Side-chain replacements in an antibody Fv against a Burkholderiales integrase

The target was an integrase from Burkholderiales, possibly a single domain of it: MKPVPLAPDTKRDALRDGLLATVDLLKRRRAAEIAEKTIDEYVALHWLEWHGGSLRLTTTGENMCRHLTSQLDRITPRPAY

The site comprised helical residues K11, A31, E36, I39, D40, E41, V43 and A44, strand residue W50, and loop residues G52 and G53. It offered acidic side chains beside nonpolar surface.

The starting binder was an antibody Fv: VH: QVQLQESGPGLVKPSETLSLTCTVSGFSETNYYDHWVRQAPGKGLEWLGVIDEDGSAGYNTPFTSRLTISVDTSKNQFSLKLSSVTAADTAVYYCARERARSVAHWGQGTLVTVSS VL: EIVLTQSPDFQSVTPKEKVTITCRASQSSSGQFHWYQQKPDQSPKLLIKHISWLTSGIPSRFSGSGSGTDFTLTINSLEAEDAATYYCQQLDDSSVTFGQGTKLEIK

Numbering is sequential along each chain; binder residues are marked heavy-chain or light-chain, and the rest belong to the target. All complexes were modeled and all binding outcomes predicted, not measured. Each variant was compared with the baseline, the best design up to that point.

1. The first variant changed light-chain H to F at position 50 and L to F at position 54. The histidine had hydrogen-bonded to and packed against target W50, while the leucine grazed E36. Predicted binding was greatly reduced, with no reliable pose. Phenylalanine cannot supply histidine's hydrogen bond, a plausible cause, although either replacement could have been responsible.

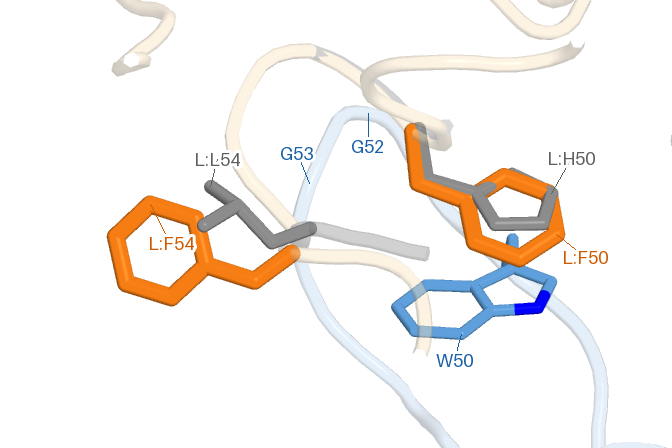
Light-chain H to F at position 50 and L to F at position 54, overlaid on the baseline pose near W50, G52 and G53, with old side chains gray, new ones orange and target residues blue. In every panel, a dashed line is a polar contact in that particular model; only those that persist from model to model count as bonds in the text.

2. Heavy-chain R to M at position 99 was paired with light-chain H to M at position 50. The arginine had formed a salt bridge with E41, and the histidine had engaged W50. This variant underperformed severely in silico and could not be placed confidently. Methionine offers neither a charge nor a polar ring, so both contacts may have suffered.

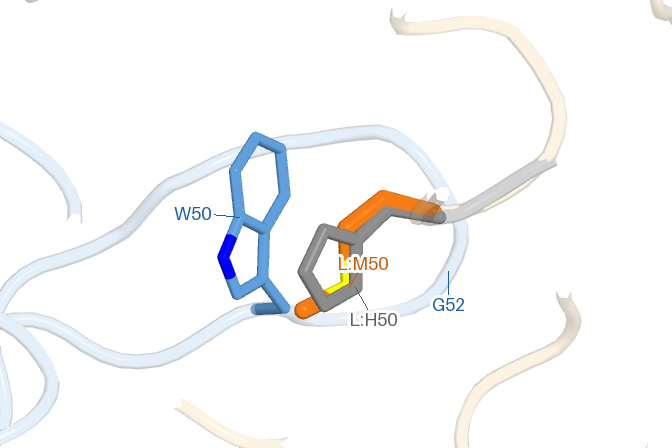
Light-chain H to M at position 50, overlaid on the baseline pose near target W50 and G52.

3. Next came heavy-chain N to W at position 31 and light-chain H to Q at position 50. The asparagine had rested against A44 and hydrogen-bonded to its backbone; the histidine had lain against W50. Predicted binding fell sharply, and no dependable complex emerged. Tryptophan may have been too bulky, or glutamine a poor substitute for a ring.

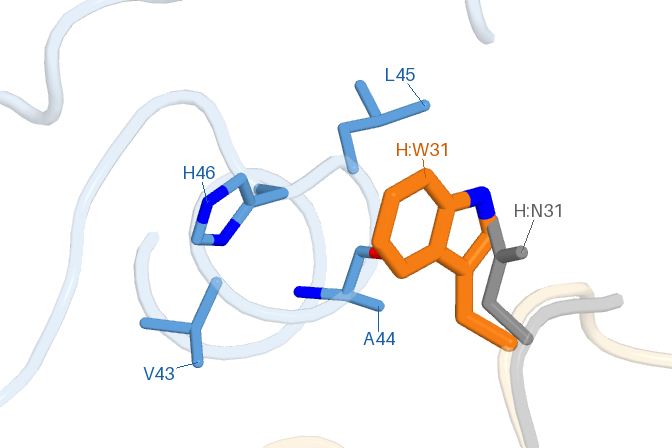
Heavy-chain N to W at position 31, overlaid on the baseline pose near target V43, A44, L45 and H46.

4. Heavy-chain R to V at position 99, in CDR-H3, changed only the salt-bridge partner of E41. The variant underperformed by a wide margin in silico, leaving its pose uncertain. A short, branched side chain probably gave up the ionic contact without reaching anything in exchange.

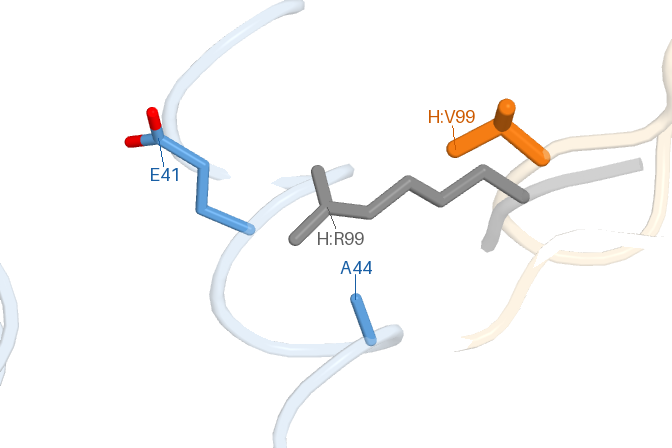
Heavy-chain R to V at position 99, with target E41 and A44.

5. Light-chain L to Y at position 54 and T to L at position 55 altered CDR-L2 residues that had only brushed E36. Predicted binding was much reduced, with no trustworthy placement. Such marginal contacts did not explain the result; the larger side chains may have disturbed the loop.

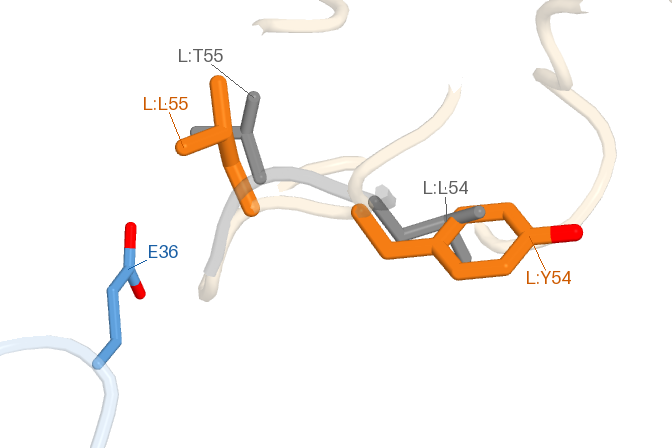
Light-chain L to Y at position 54 and T to L at position 55, with target E36.

6. Heavy-chain R to N at position 99 accompanied light-chain T to V at position 55. The arginine had paired with E41, and the threonine had skimmed E36. In silico, the combination fell far below the baseline and gave no convincing pose. As in variant 4, a short, neutral residue at heavy-chain position 99 was the likelier cause, though it was not isolated here.

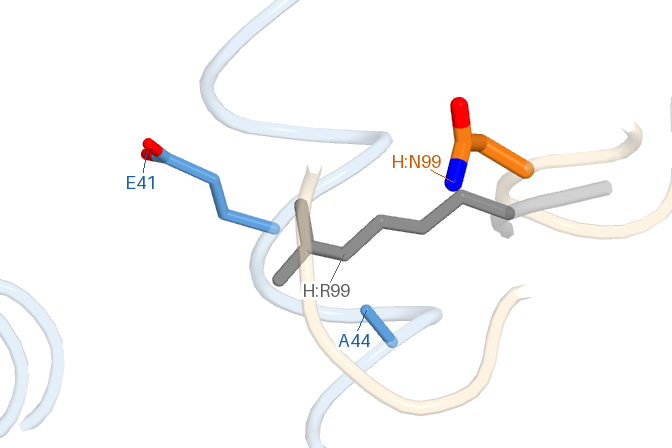
Heavy-chain R to N at position 99, with target E41 and A44.

7. This variant combined heavy-chain R to Y at position 99 with A to Q at position 104. The arginine had bridged to E41, whereas the alanine had no persistent target contact. Predicted binding was improved, and both replacements entered the baseline. Tyrosine lay against D40 and A44, and glutamine hydrogen-bonded to D40. Ring packing and a new polar contact apparently outweighed the lost salt bridge, although their shares were not separated.

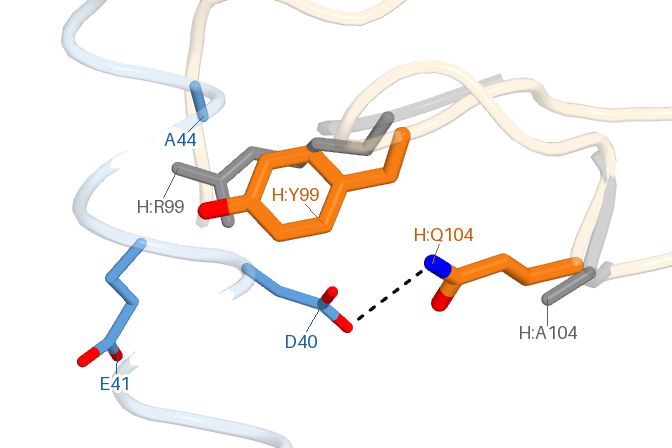
Heavy-chain R to Y at position 99 and A to Q at position 104, with target D40, E41 and A44.

8. Heavy-chain A to M at position 100 came with light-chain S to R at position 56. The alanine had nestled against D40 and V43, and the serine had hydrogen-bonded to E36 through backbone and side chain. The pair underperformed heavily in silico, without a reliable pose. Methionine may have overfilled the space against the helix, but the arginine could also have contributed.

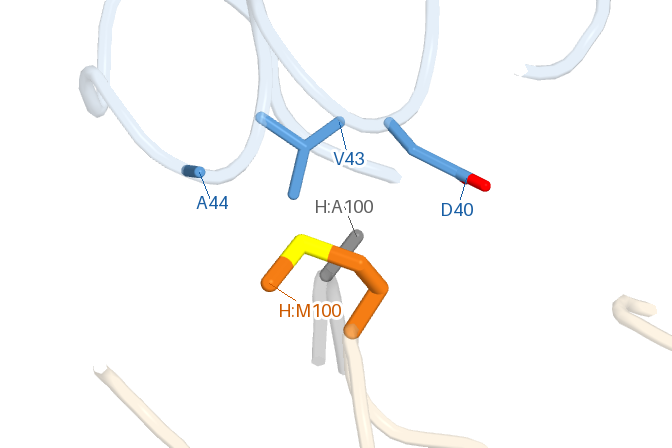
Heavy-chain A to M at position 100, with target D40, V43 and A44.

9. Light-chain T to V at position 55 and S to Y at position 56 replaced, respectively, a glancing neighbor and a hydrogen-bonding partner of E36. Predicted binding was essentially unchanged, so the baseline stayed. Valine still grazed E36, and tyrosine kept the backbone hydrogen bond, suggesting that the serine hydroxyl was dispensable. Elsewhere, heavy-chain E29 lost both its salt bridge with K11 and its repulsive approach to E41, changes that may have offset each other.

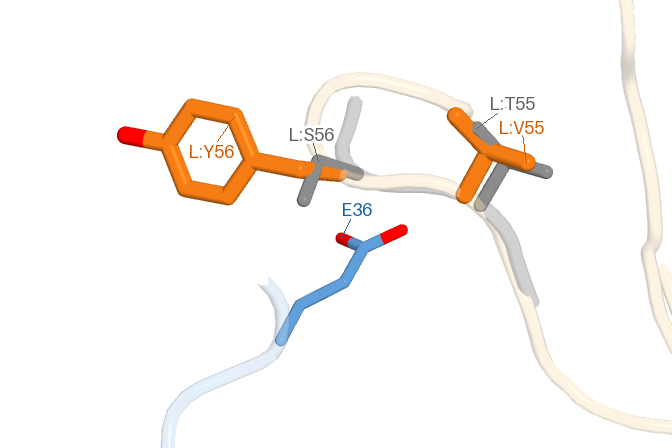
Light-chain T to V at position 55 and S to Y at position 56, with target E36.

10. Light-chain T to R at position 55 was tested alone, where threonine had scarcely reached E36. The variant outperformed the baseline in silico and took its place. Arginine also made only slight contact with E36, and light-chain S56 lost its side-chain hydrogen bond, so direct contacts did not explain the gain. Longer-range attraction to the acidic helix was a possible reason.

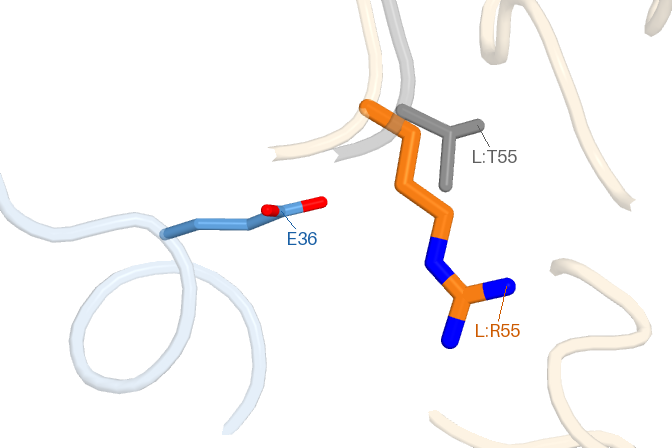
Light-chain T to R at position 55, with target E36.

11. Heavy-chain R to L at position 101 changed a CDR-H3 residue that had lightly touched V43. Predicted binding was reduced. Leucine packed against V43 and light-chain S56 regained its side-chain bond to E36, but light-chain Q32 lost a hydrogen bond to the backbone of W50. The added packing perhaps failed to repay that loss or the removal of positive charge.

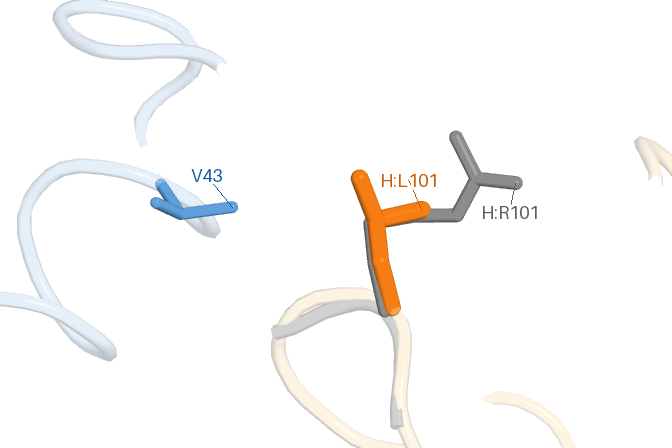
Heavy-chain R to L at position 101, with target V43.

12. Light-chain H to I at position 50 was combined with W to F at position 53. The histidine had bonded to and packed against target W50, while the tryptophan had contacted A31 and W50. A large drop in predicted binding followed, with no credible pose. Removing one ring and shrinking the other probably undermined this patch, though neither effect was isolated.

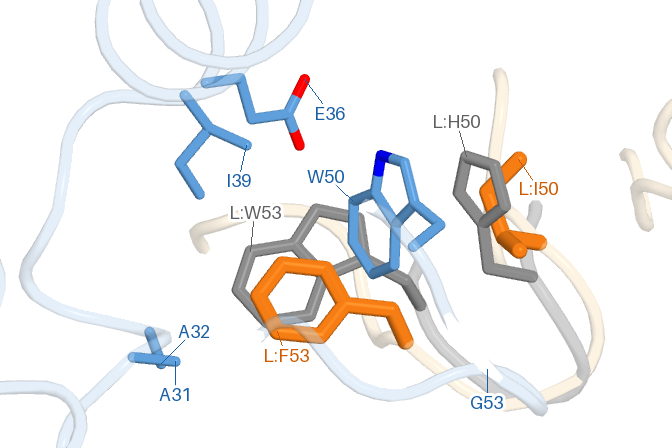
Light-chain H to I at position 50 and W to F at position 53, with target A31, A32, E36, I39, W50 and G53.

13. Heavy-chain R to Q at position 101 put a neutral, polar residue where arginine had grazed V43. It underperformed in silico, even though glutamine packed against V43. Since leucine had also fallen short, arginine's charge or reach seemed to matter more than polarity alone.

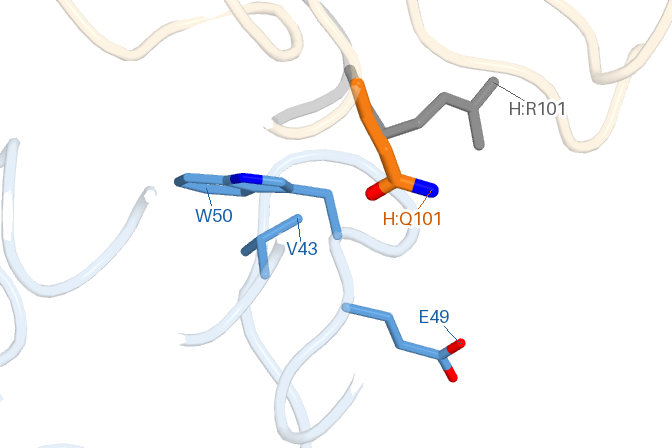
Heavy-chain R to Q at position 101, with target V43, E49 and W50.

14. Heavy-chain R to I at position 101 exchanged the same marginal neighbor of V43 for a beta-branched residue. Predicted binding was greatly reduced. Isoleucine leaned on V43, and light-chain S56 recovered its side-chain bond to E36, so the contacts did not account for the decline. Branching near the backbone may have strained the loop, compounding the loss of charge.

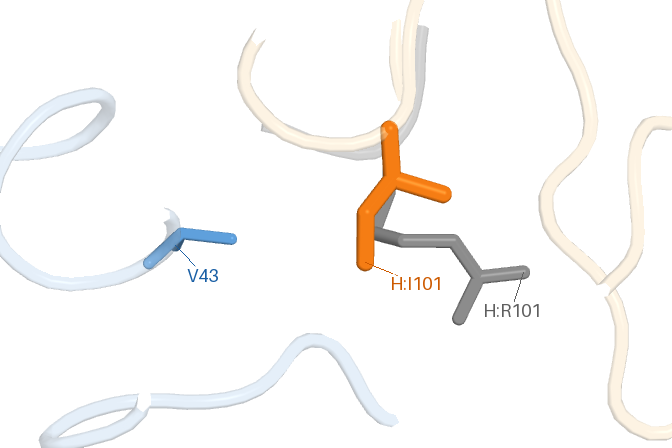
Heavy-chain R to I at position 101, with target V43.

15. Heavy-chain Y to K at position 33, in CDR-H1, was paired with D to G at position 54, in CDR-H2. Neither old residue had touched the target consistently. The variant outperformed the baseline in silico, and both replacements were carried forward. The new residues made no steady contact either, but heavy-chain N31 recovered the packing against A44 seen in the starting design. A more positive net charge or a shift in the loops could have helped; neither replacement could be credited alone.

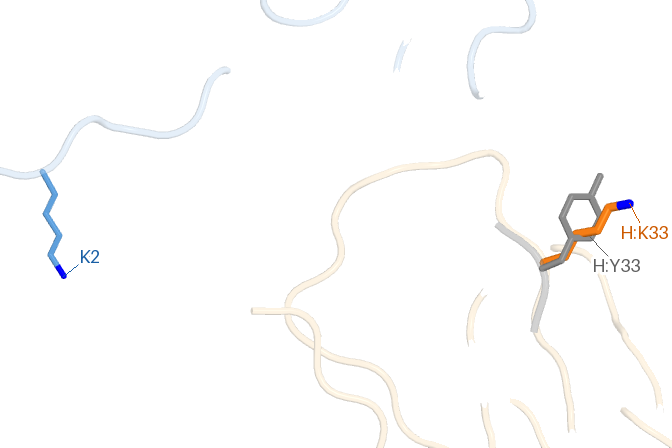
Heavy-chain Y to K at position 33, with target K2.

16. Heavy-chain Y to M at position 99 replaced the ring lying against D40 and A44. Predicted binding dropped steeply. Methionine found no lasting target contact, and light-chain I51 lost its packing against G53. With heavy-chain Q104 still present, this suggested that the broad tyrosine ring provided support that a flexible chain could not.

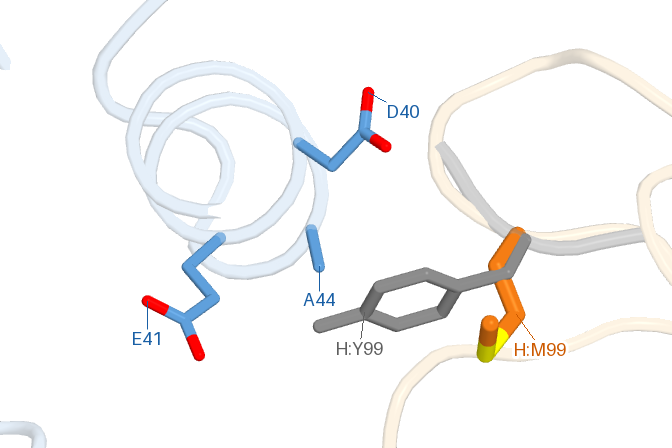
Heavy-chain Y to M at position 99, with target D40, E41 and A44.

The best design was variant 15, which far outperformed the start in silico and had a confidently modeled interface. It carried heavy-chain K33, G54, Y99 and Q104, and light-chain R55.

Its sequence was: VH: QVQLQESGPGLVKPSETLSLTCTVSGFSETNYKDHWVRQAPGKGLEWLGVIDEGGSAGYNTPFTSRLTISVDTSKNQFSLKLSSVTAADTAVYYCAREYARSVQHWGQGTLVTVSS VL: EIVLTQSPDFQSVTPKEKVTITCRASQSSSGQFHWYQQKPDQSPKLLIKHISWLRSGIPSRFSGSGSGTDFTLTINSLEAEDAATYYCQQLDDSSVTFGQGTKLEIK

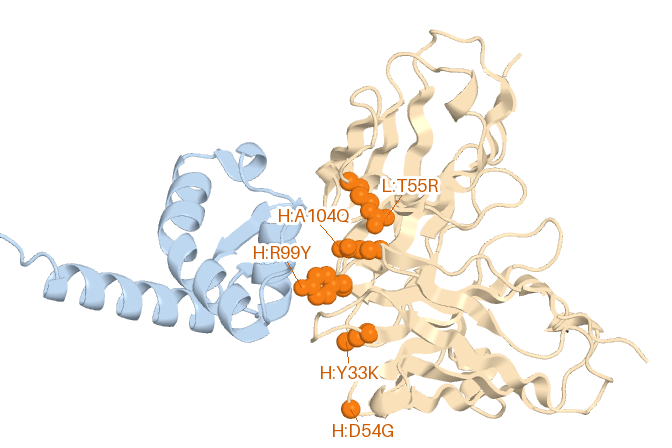
The whole final complex, with the target pale blue, the binder pale orange and side chains that differ from the start as orange spheres.

Against the target's acidic helix, the predictions favored tyrosine at heavy-chain position 99, packed against D40 and A44, together with a hydrogen-bonding glutamine at heavy-chain position 104. The small heavy-chain A100 fitted against D40 and V43, heavy-chain N31 bonded to the backbone of A44, and heavy-chain E29 paired with K11. Light-chain K49, never varied, formed salt bridges with E36 and D40, while light-chain position 56 seemed to need only its backbone bond to E36. Around target W50, the favored designs kept the polar ring of light-chain H50 and the large ring of light-chain W53, with light-chain I51 against G52 and G53.

The predictions also favored positive charge at the rim, notably arginine at light-chain position 55 and heavy-chain position 101, even with little direct contact. They argued against short or flexible neutral residues at heavy-chain position 99 and against trading heavy-chain R101 for closer packing. On the weaker evidence of paired replacements, they also discouraged replacing light-chain H50 or W53, enlarging heavy-chain N31 or A100, and placing an aromatic residue at light-chain position 54.